# Reading the interface of a minibinder against a glyoxalase family protein

The target is a glyoxalase/bleomycin resistance/extradiol dioxygenase family protein: MNIAHVALWTRSLDAQVQFWETVFGGRSNDRYVSKNRPGFKSHFITLDDGPTIELMTLPGLPSAPSHPEFVGWAHIAINVGSKAQVDSMAAQAQASGSLLSAPRMTGDGFYEAVIADPDGNRIELVGA

The starting binder has 63 residues: SRSFFERLSPPAKRMLAALMRAAARALRNGEEEEAENTIELIERKIRRLRRLLERRERREAGQ

Predicted complex (target, then binder):
């Protein structure tokens, strides 16, 4: 078994598509507009490796909870290839106000940082 | 004397510009709810950037 895709709800599909294209070099398909669920729209983002990212929207979606931790999917982790790339992406996120946790070595030997997407979802950047 | 936008980093300016283009596209396409949601996102980003600039400037002044 393997993960085919991970999905997230967003209140702005354009903002999410631009984020994945700009920050991760992802490639988006054309916008899907559902015939069966009025107002449902989505994109699939393809990265070089791993599952695709599904971005979905519906009319009237509430904002994410303000509490930093809550029951559910906590984050996704993306291997960005090197410690230098983690540092570079974290510096850009810091400069734009999107860095949640600065780069560090973890206790189990990973070099990682945490950034926020446009909706405040947590993304771990992992080097090597 | 420097305006808020003049104090922003190049990555912050690029991020805001991209969001503003996204909001404008949504309005032109008649997607009014997505445009409003993107404007709310821009507002939240501006508030966060103001706090970050204030924090940095307070630290530099508190030498």
């Amino acid at each position: 078994m393997n993960i085919a895709h991970v999905a997230l709800w967003t209140r702005s599909l354009d903002a999410q598509v631009q984020f994945w294209e700009t920050v991760f070099g992802g490639r988006s398909n054309d916008r899907y507009v559902s015939k069966n669920r009025p107002g449902f729209k989505s994109h699939f983002i393809t990265l070089d490796d791993g599952p695709t990212i599904e971005l979905m929207t519906l009319p009237g979606l509430p904002s994410a909870p303000s509490h930093p931790e809550f029951v559910g999917w906590a984050h996704i982790a993306i291997n960005v290839g090197s410690k230098a790339q983690v540092d570079s992406m974290a510096a850009q996120a810091q400069a734009s106000g999107s860095l949640l946790s600065a780069p560090r070595m973890t206790g189990d030997g990973f070099y990682e940082a945490v950034i926020a997407d446009p909706d405040g979802n947590r993304i771990e950047l992992v080097g090597a | 004397s420097r305006s808020f936008f003049e104090r922003l980093s190049p990555p912050a300016k690029r991020m805001l510009a991209a969001l503003m283009r996204a909001a404008a596209r949504a309005l032109r396409n008649g997607e009014e709810e997505e445009a409003e949601n993107t404007i709310e996102l821009i507002e939240r980003k501006i508030r966060r950037l103001r706090r970050l600039l204030e924090r940095r400037e307070r630290r530099e002044a508190g030498q």

On the target, the site includes the loop-to-helix stretch R11 to F19, nearby R31 and K41, loop residues P59, G60 and P118, and a helix end running from Q92 to S98. The binder faces it with two helices and their connecting loop.

All structures and binding verdicts here are computed, with nothing measured. Each mutant is compared with the template, meaning the best design so far.

## E34->K

Binder E34, in helix 2, lies against target S12 and L13, hydrogen-bonds to the L13 and D14 backbone, and pairs with target R31 despite the nearby D14 charge. If E34->K is introduced, the predicted verdict is severe impairment. No reliable pose emerges. Lysine probably fails because it cannot accept those hydrogen bonds and repels the arginine.

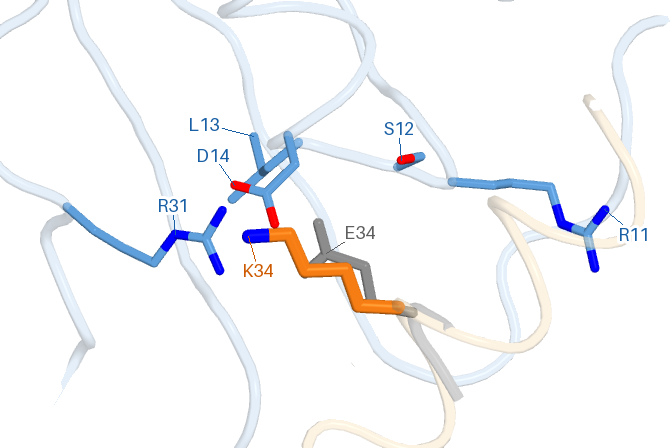
E34->K overlaid on the template's pose near target S12, L13, D14 and R31, with the old side chain gray, the new one orange and target residues blue. Each close-up shows one of several predicted models, with close polar atoms joined by dashes; the discussion ignores those that don't recur across predictions.

## T38->Q

Binder T38, a turn further along, hydrogen-bonds to target S12. For T38->Q, predicted binding is much lower. The model cannot place this mutant with confidence. Glutamine is also polar, so its extra length may be the problem.

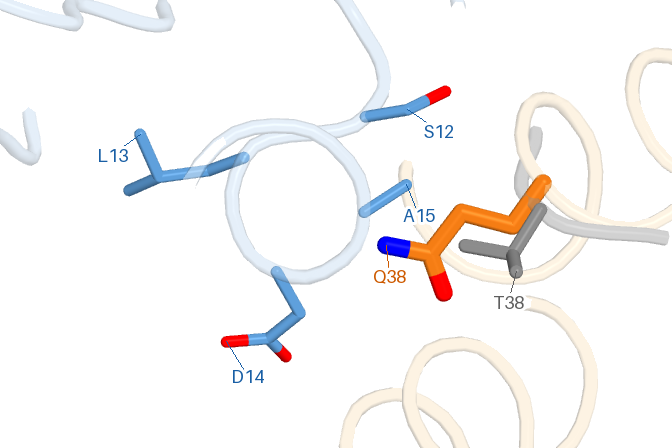
T38->Q beside target S12, L13, D14 and A15.

## E31->D and E33->S

The binder's loop residue E31 bridges target R31 and K41, while its E33 rests on target P59 and hydrogen-bonds to the G60 backbone. Modelled engagement by the double mutant wanes, and its pose is uncertain. Both side chains get shorter and may fall out of reach, but their effects cannot be separated here.

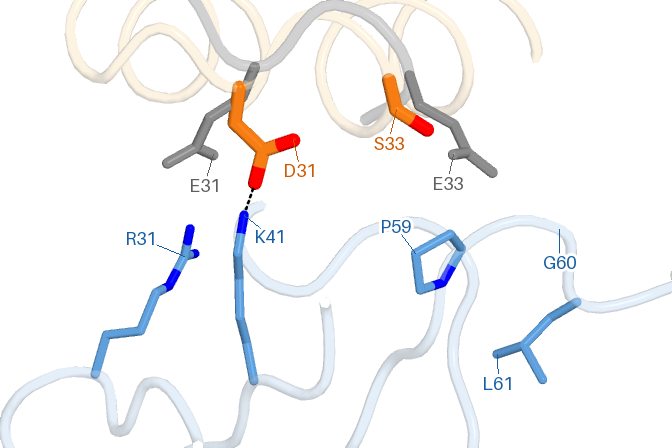
E31->D and E33->S with target R31, K41, P59 and G60.

## A22->R and E34->D

Let's talk about A22->R with E34->D. Binder A22, in helix 1, touches target D14, beside the network around binder E34. The pair badly hurts predicted binding and leaves no trustworthy pose. Aspartate keeps the charge but may be too short, or arginine may crowd the helix.

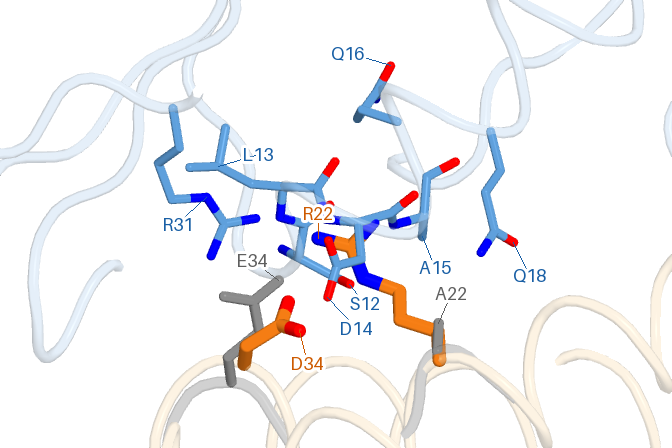
A22->R and E34->D overlaid on the template's pose near target L13, D14, A15 and R31.

## A18->M

Binder A18, in helix 1, only grazes target Q18. If A18->M is introduced, the computed verdict is improvement, and this becomes the template. Methionine lies against target Q18 and F19, plausibly covering surface that alanine cannot reach. Binder R21 and K45 also gain hydrogen bonds to target Q18 and S96 respectively, while binder S9 and L19 lose their contacts.

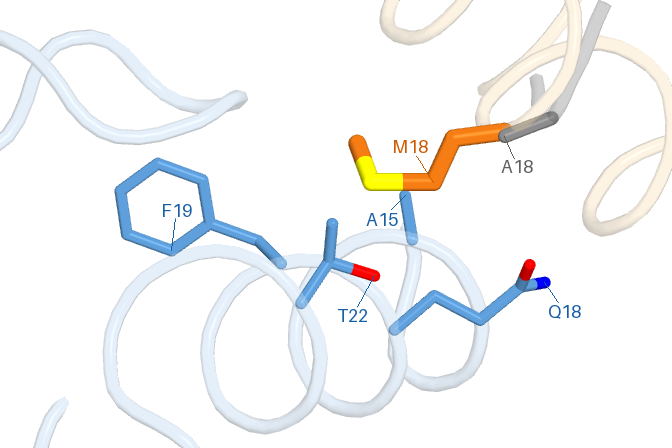
A18->M among target A15, Q18, F19 and T22.

## E31->D and K45->T

Binder E31 pairs with target R31 and K41. Binder K45, in helix 2, hydrogen-bonds to target S98 and the backbone of S96 and G97. For this pair of replacements, predicted binding is lower. Aspartate keeps only the K41 bridge, and threonine makes no lasting contact. Lysine's long reach probably suits the exposed oxygens at the target's helix end, though either loss could contribute.

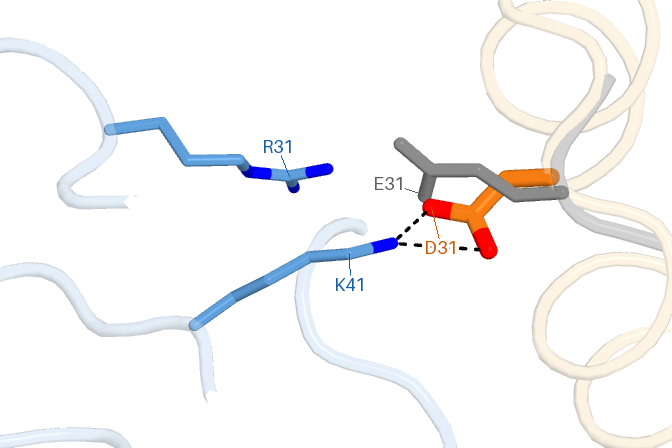
E31->D with target R31 and K41.

## M15->Y and N29->R

In helix 1, binder M15 rests on target S96, and binder N29 has no consistent partner. Predicted engagement by the double mutant intensifies, so both replacements join the template. Tyrosine touches target F19 as well as S96. Arginine forms a salt bridge with target D14 and lies against target R31 despite their like charges. The gain could come from aromatic packing, charge pairing or both.

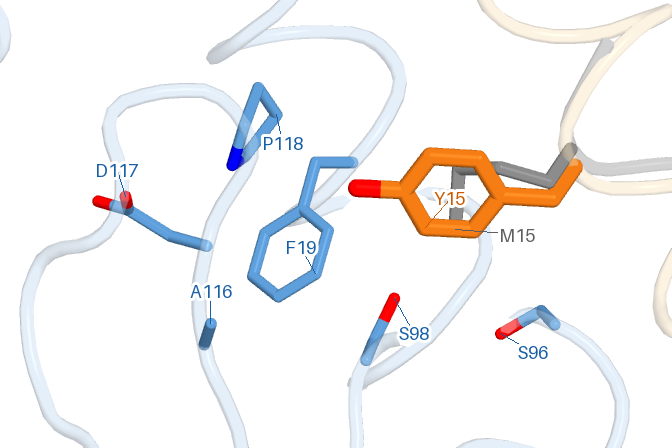
M15->Y near target F19, S96, S98 and P118.

## E31->D

Let's talk about E31->D alone. Binder E31 now leans on target K41 besides bridging it and target R31. The replacement leaves predicted binding about the same, and the template stays. Aspartate retains just the K41 bridge, which seems sufficient here. That points suspicion at E33->S and K45->T in the earlier pairs, although those used different templates.

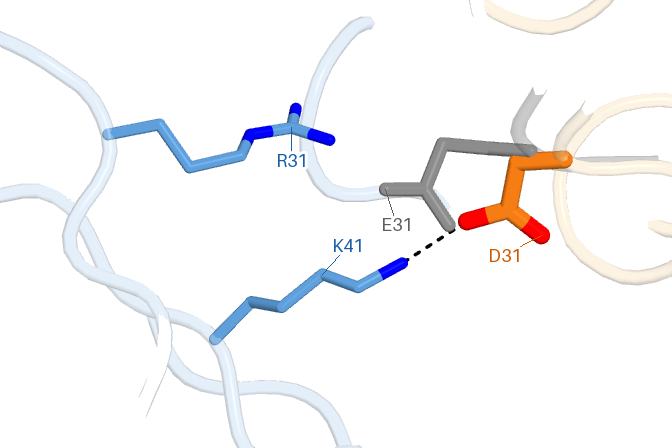
E31->D alongside target R31 and K41.

## P11->Q

Binder P11, early in helix 1, sits against target Q92 and A95. If P11->Q is introduced, the predicted verdict is essentially no change, so proline stays. Glutamine keeps both partners and adds target S96, and binder S9 regains its bond to target A95. Binder Y15 loses target F19 and binder L49 loses target S96, so gains and losses may cancel.

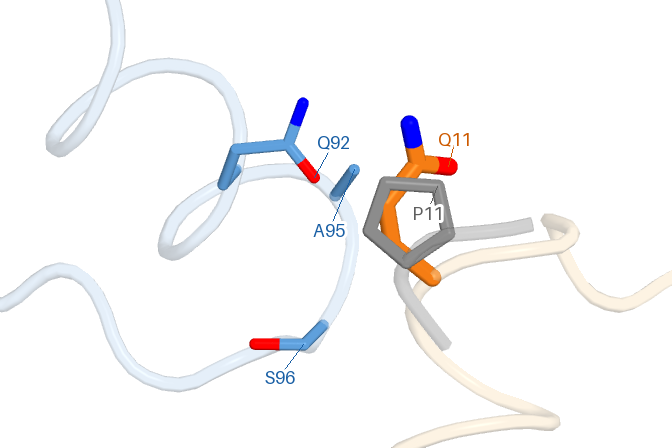
P11->Q next to target Q92, A95 and S96.

## A26->V and K45->N

Binder A26 just brushes target D14, while binder K45 hydrogen-bonds to target S96 and S98. For A26->V with K45->N, modelled binding is lower. Valine packs against D14, but asparagine finds no stable partner, and binder E34 and T38 lose contacts with target S12. Shortening position 45 is again a likely cost, though valine may also disturb its neighbours.

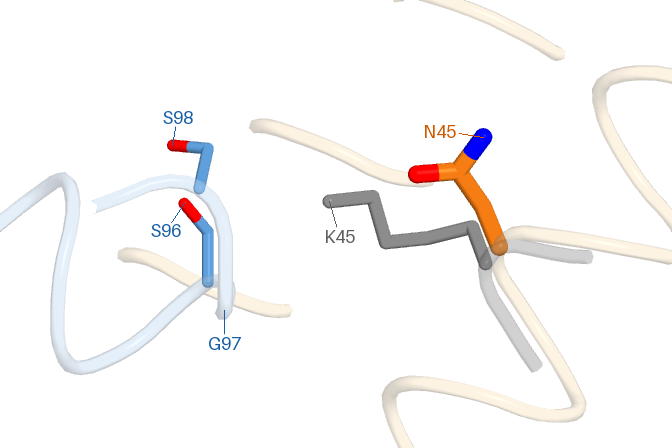
K45->N facing target S96, G97 and S98.

## F5->W and R48->K

Binder F5, in the N-terminal loop, has no regular target contact, and binder R48, in helix 2, skims target G97. Computed engagement by the double mutant strengthens, and it becomes the template. Lysine packs against G97 and hydrogen-bonds to its backbone, while tryptophan still has no steady partner. Binder R29 adds packing on target D14, but binder Y15, R25 and T38 each lose a contact. The contacts don't establish which replacement helps.

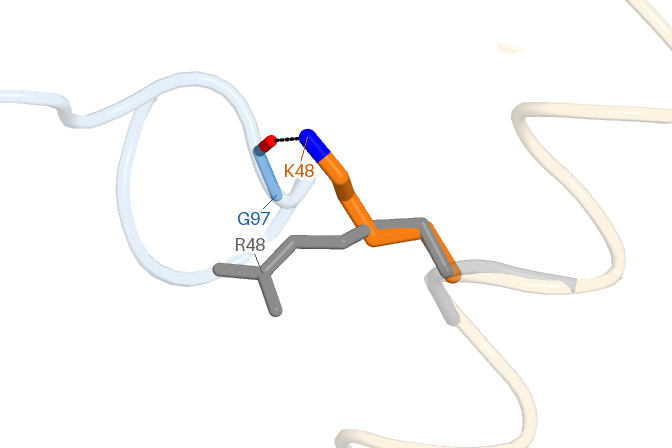
R48->K beside target G97.

## E40->R and L49->Y

Let's talk about E40->R with L49->Y, both in helix 2. Binder E40 pairs with target R11, and binder L49 touches target S96. The combination hurts predicted binding. Tyrosine keeps the S96 contact and adds a backbone hydrogen bond, but arginine has no lasting partner. Reversing the charge opposite R11 is the likelier cause, though tyrosine's bulk is not cleared.

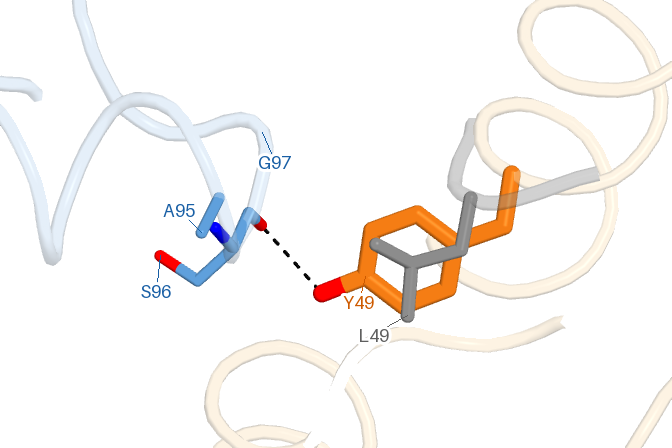
L49->Y near target A95, S96 and G97.

## E33->R and E34->V

Binder E33 holds target P59 and G60, and binder E34 grips target S12 to D14 and R31. If E33->R and E34->V are introduced, the predicted verdict is heavy impairment. Arginine hardly reaches G60, valine keeps only S12, and binder E40 loses its bridge to target R11. Losing both carboxylates, with their backbone hydrogen bonds, probably explains the drop.

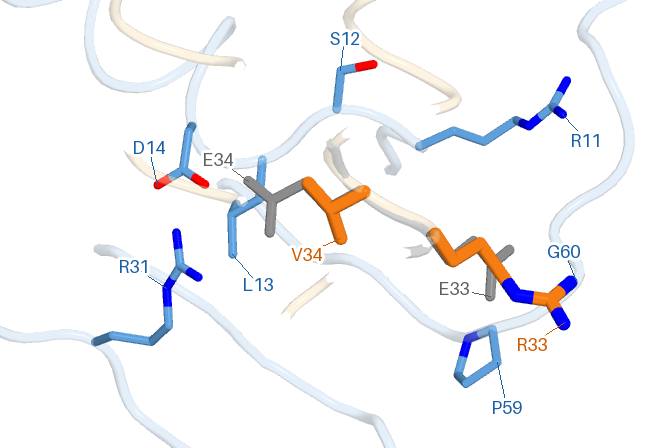
E33->R and E34->V with target S12, D14, R31, P59 and G60.

## R14->E and Y15->N

Binder R14 makes only glancing contact with target Q92, and binder Y15 lies on target S96. For R14->E with Y15->N, predicted binding is far lower. Glutamate has no consistent partner, while asparagine still touches S96. Binder R29 and K45 each lose a contact. The missing ring or the reversed charge could matter, but these modest contact changes hardly explain such a fall.

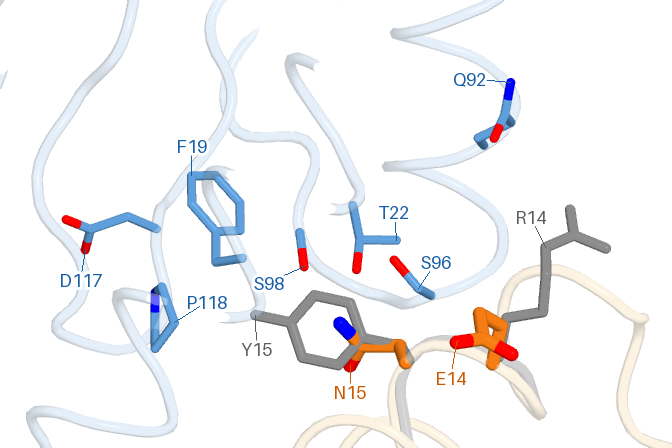
R14->E and Y15->N near target F19, Q92, S96 and P118.

## A12->T

Binder A12, in helix 1, lightly touches target A95 and S96. Predicted engagement by the A12->T mutant wanes sharply. Yet threonine hydrogen-bonds to the A95 backbone and packs against S96, so new contacts alone are a poor guide. Binder P11 loses target A95 and binder K45 loses target G97, hinting that the branched side chain wedges the surfaces apart or strains the helix.

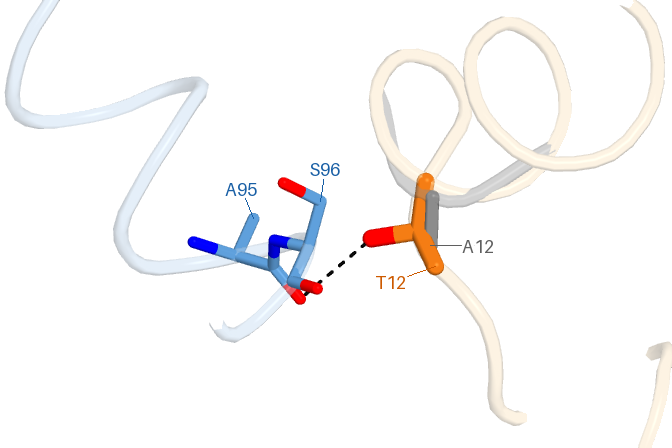
A12->T against target A95 and S96.

## E31->R and K48->R

Let's talk about E31->R with K48->R. Binder E31 bridges target R31 and K41, and binder K48 bonds to target G97. Together the replacements hurt predicted binding. The arginine at 48 keeps lysine's contacts. The one at 31 abandons K41, sits against the target's like-charged R31, and pairs with target D14, which binder R29 loses. This suggests that position 31 should stay acidic.

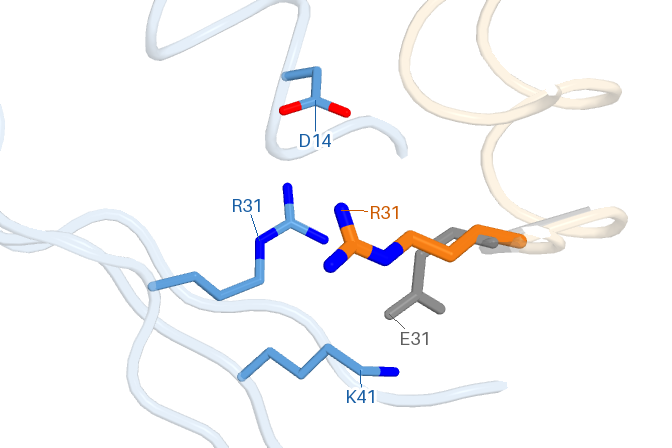
E31->R with target D14, R31 and K41.

## K45->E and L49->V

Binder K45 hydrogen-bonds along target S96 to S98, and binder L49 rests on S96. If K45->E and L49->V are introduced, the computed verdict is impairment. Both new residues touch S96, but the hydrogen bonds from position 45 vanish. Glutamate cannot donate to backbone carbonyls, a plausible cause, although the smaller valine may contribute.

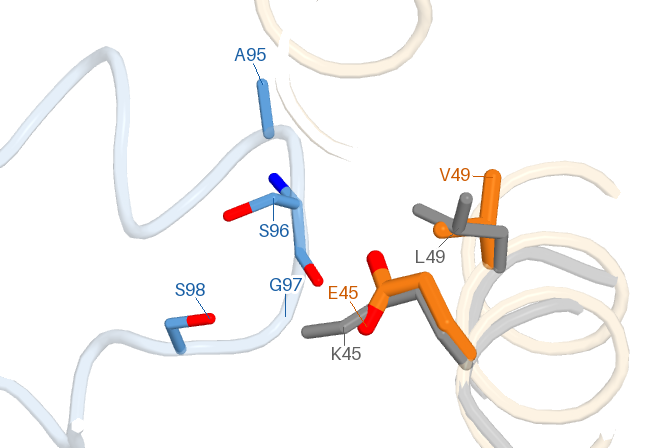
K45->E and L49->V near target A95, S96, G97 and S98.

## What the target wants

The best design carries F5->W, M15->Y, A18->M, N29->R and R48->K: SRSFWERLSPPAKRYLAMLMRAAARALRRGEEEEAENTIELIERKIRKLRRLLERRERREAGQ

Its interface is confidently modelled, and it is predicted to bind far better than the starting design.

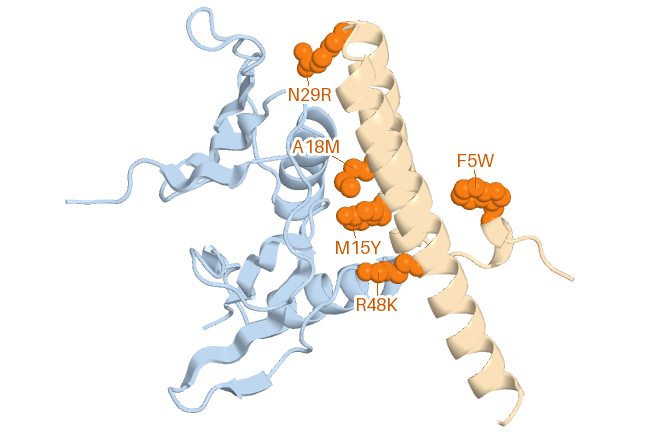
The final complex, with the target pale blue, the binder pale orange and side chains that differ from the start as orange spheres.

The predictions favor an acidic patch on the binder. Above all, that means E34 against the target's L13 and D14 backbone and R31, since every mutant altering it fares much worse. Binder E33 reaches target G60, binder E40 joins N37 at target R11, and binder position 31 needs glutamate or aspartate for target K41.

On helix 1, they favor methionine at 18 over target Q18 and F19. Tyrosine at 15, on target S96, and arginine at 29, opposite target D14, are supported as a pair. On helix 2, they favor a long hydrogen-bond donor, K45, at target S96 to S98, with K48 and L49 alongside. The evidence for K45 and K48 comes only from double mutants.

The models argue against positive charge in the acidic patch, short or acidic residues at binder position 45, and extra bulk at binder A12 or T38. Binder A22 is also safest left small, though it is never varied alone.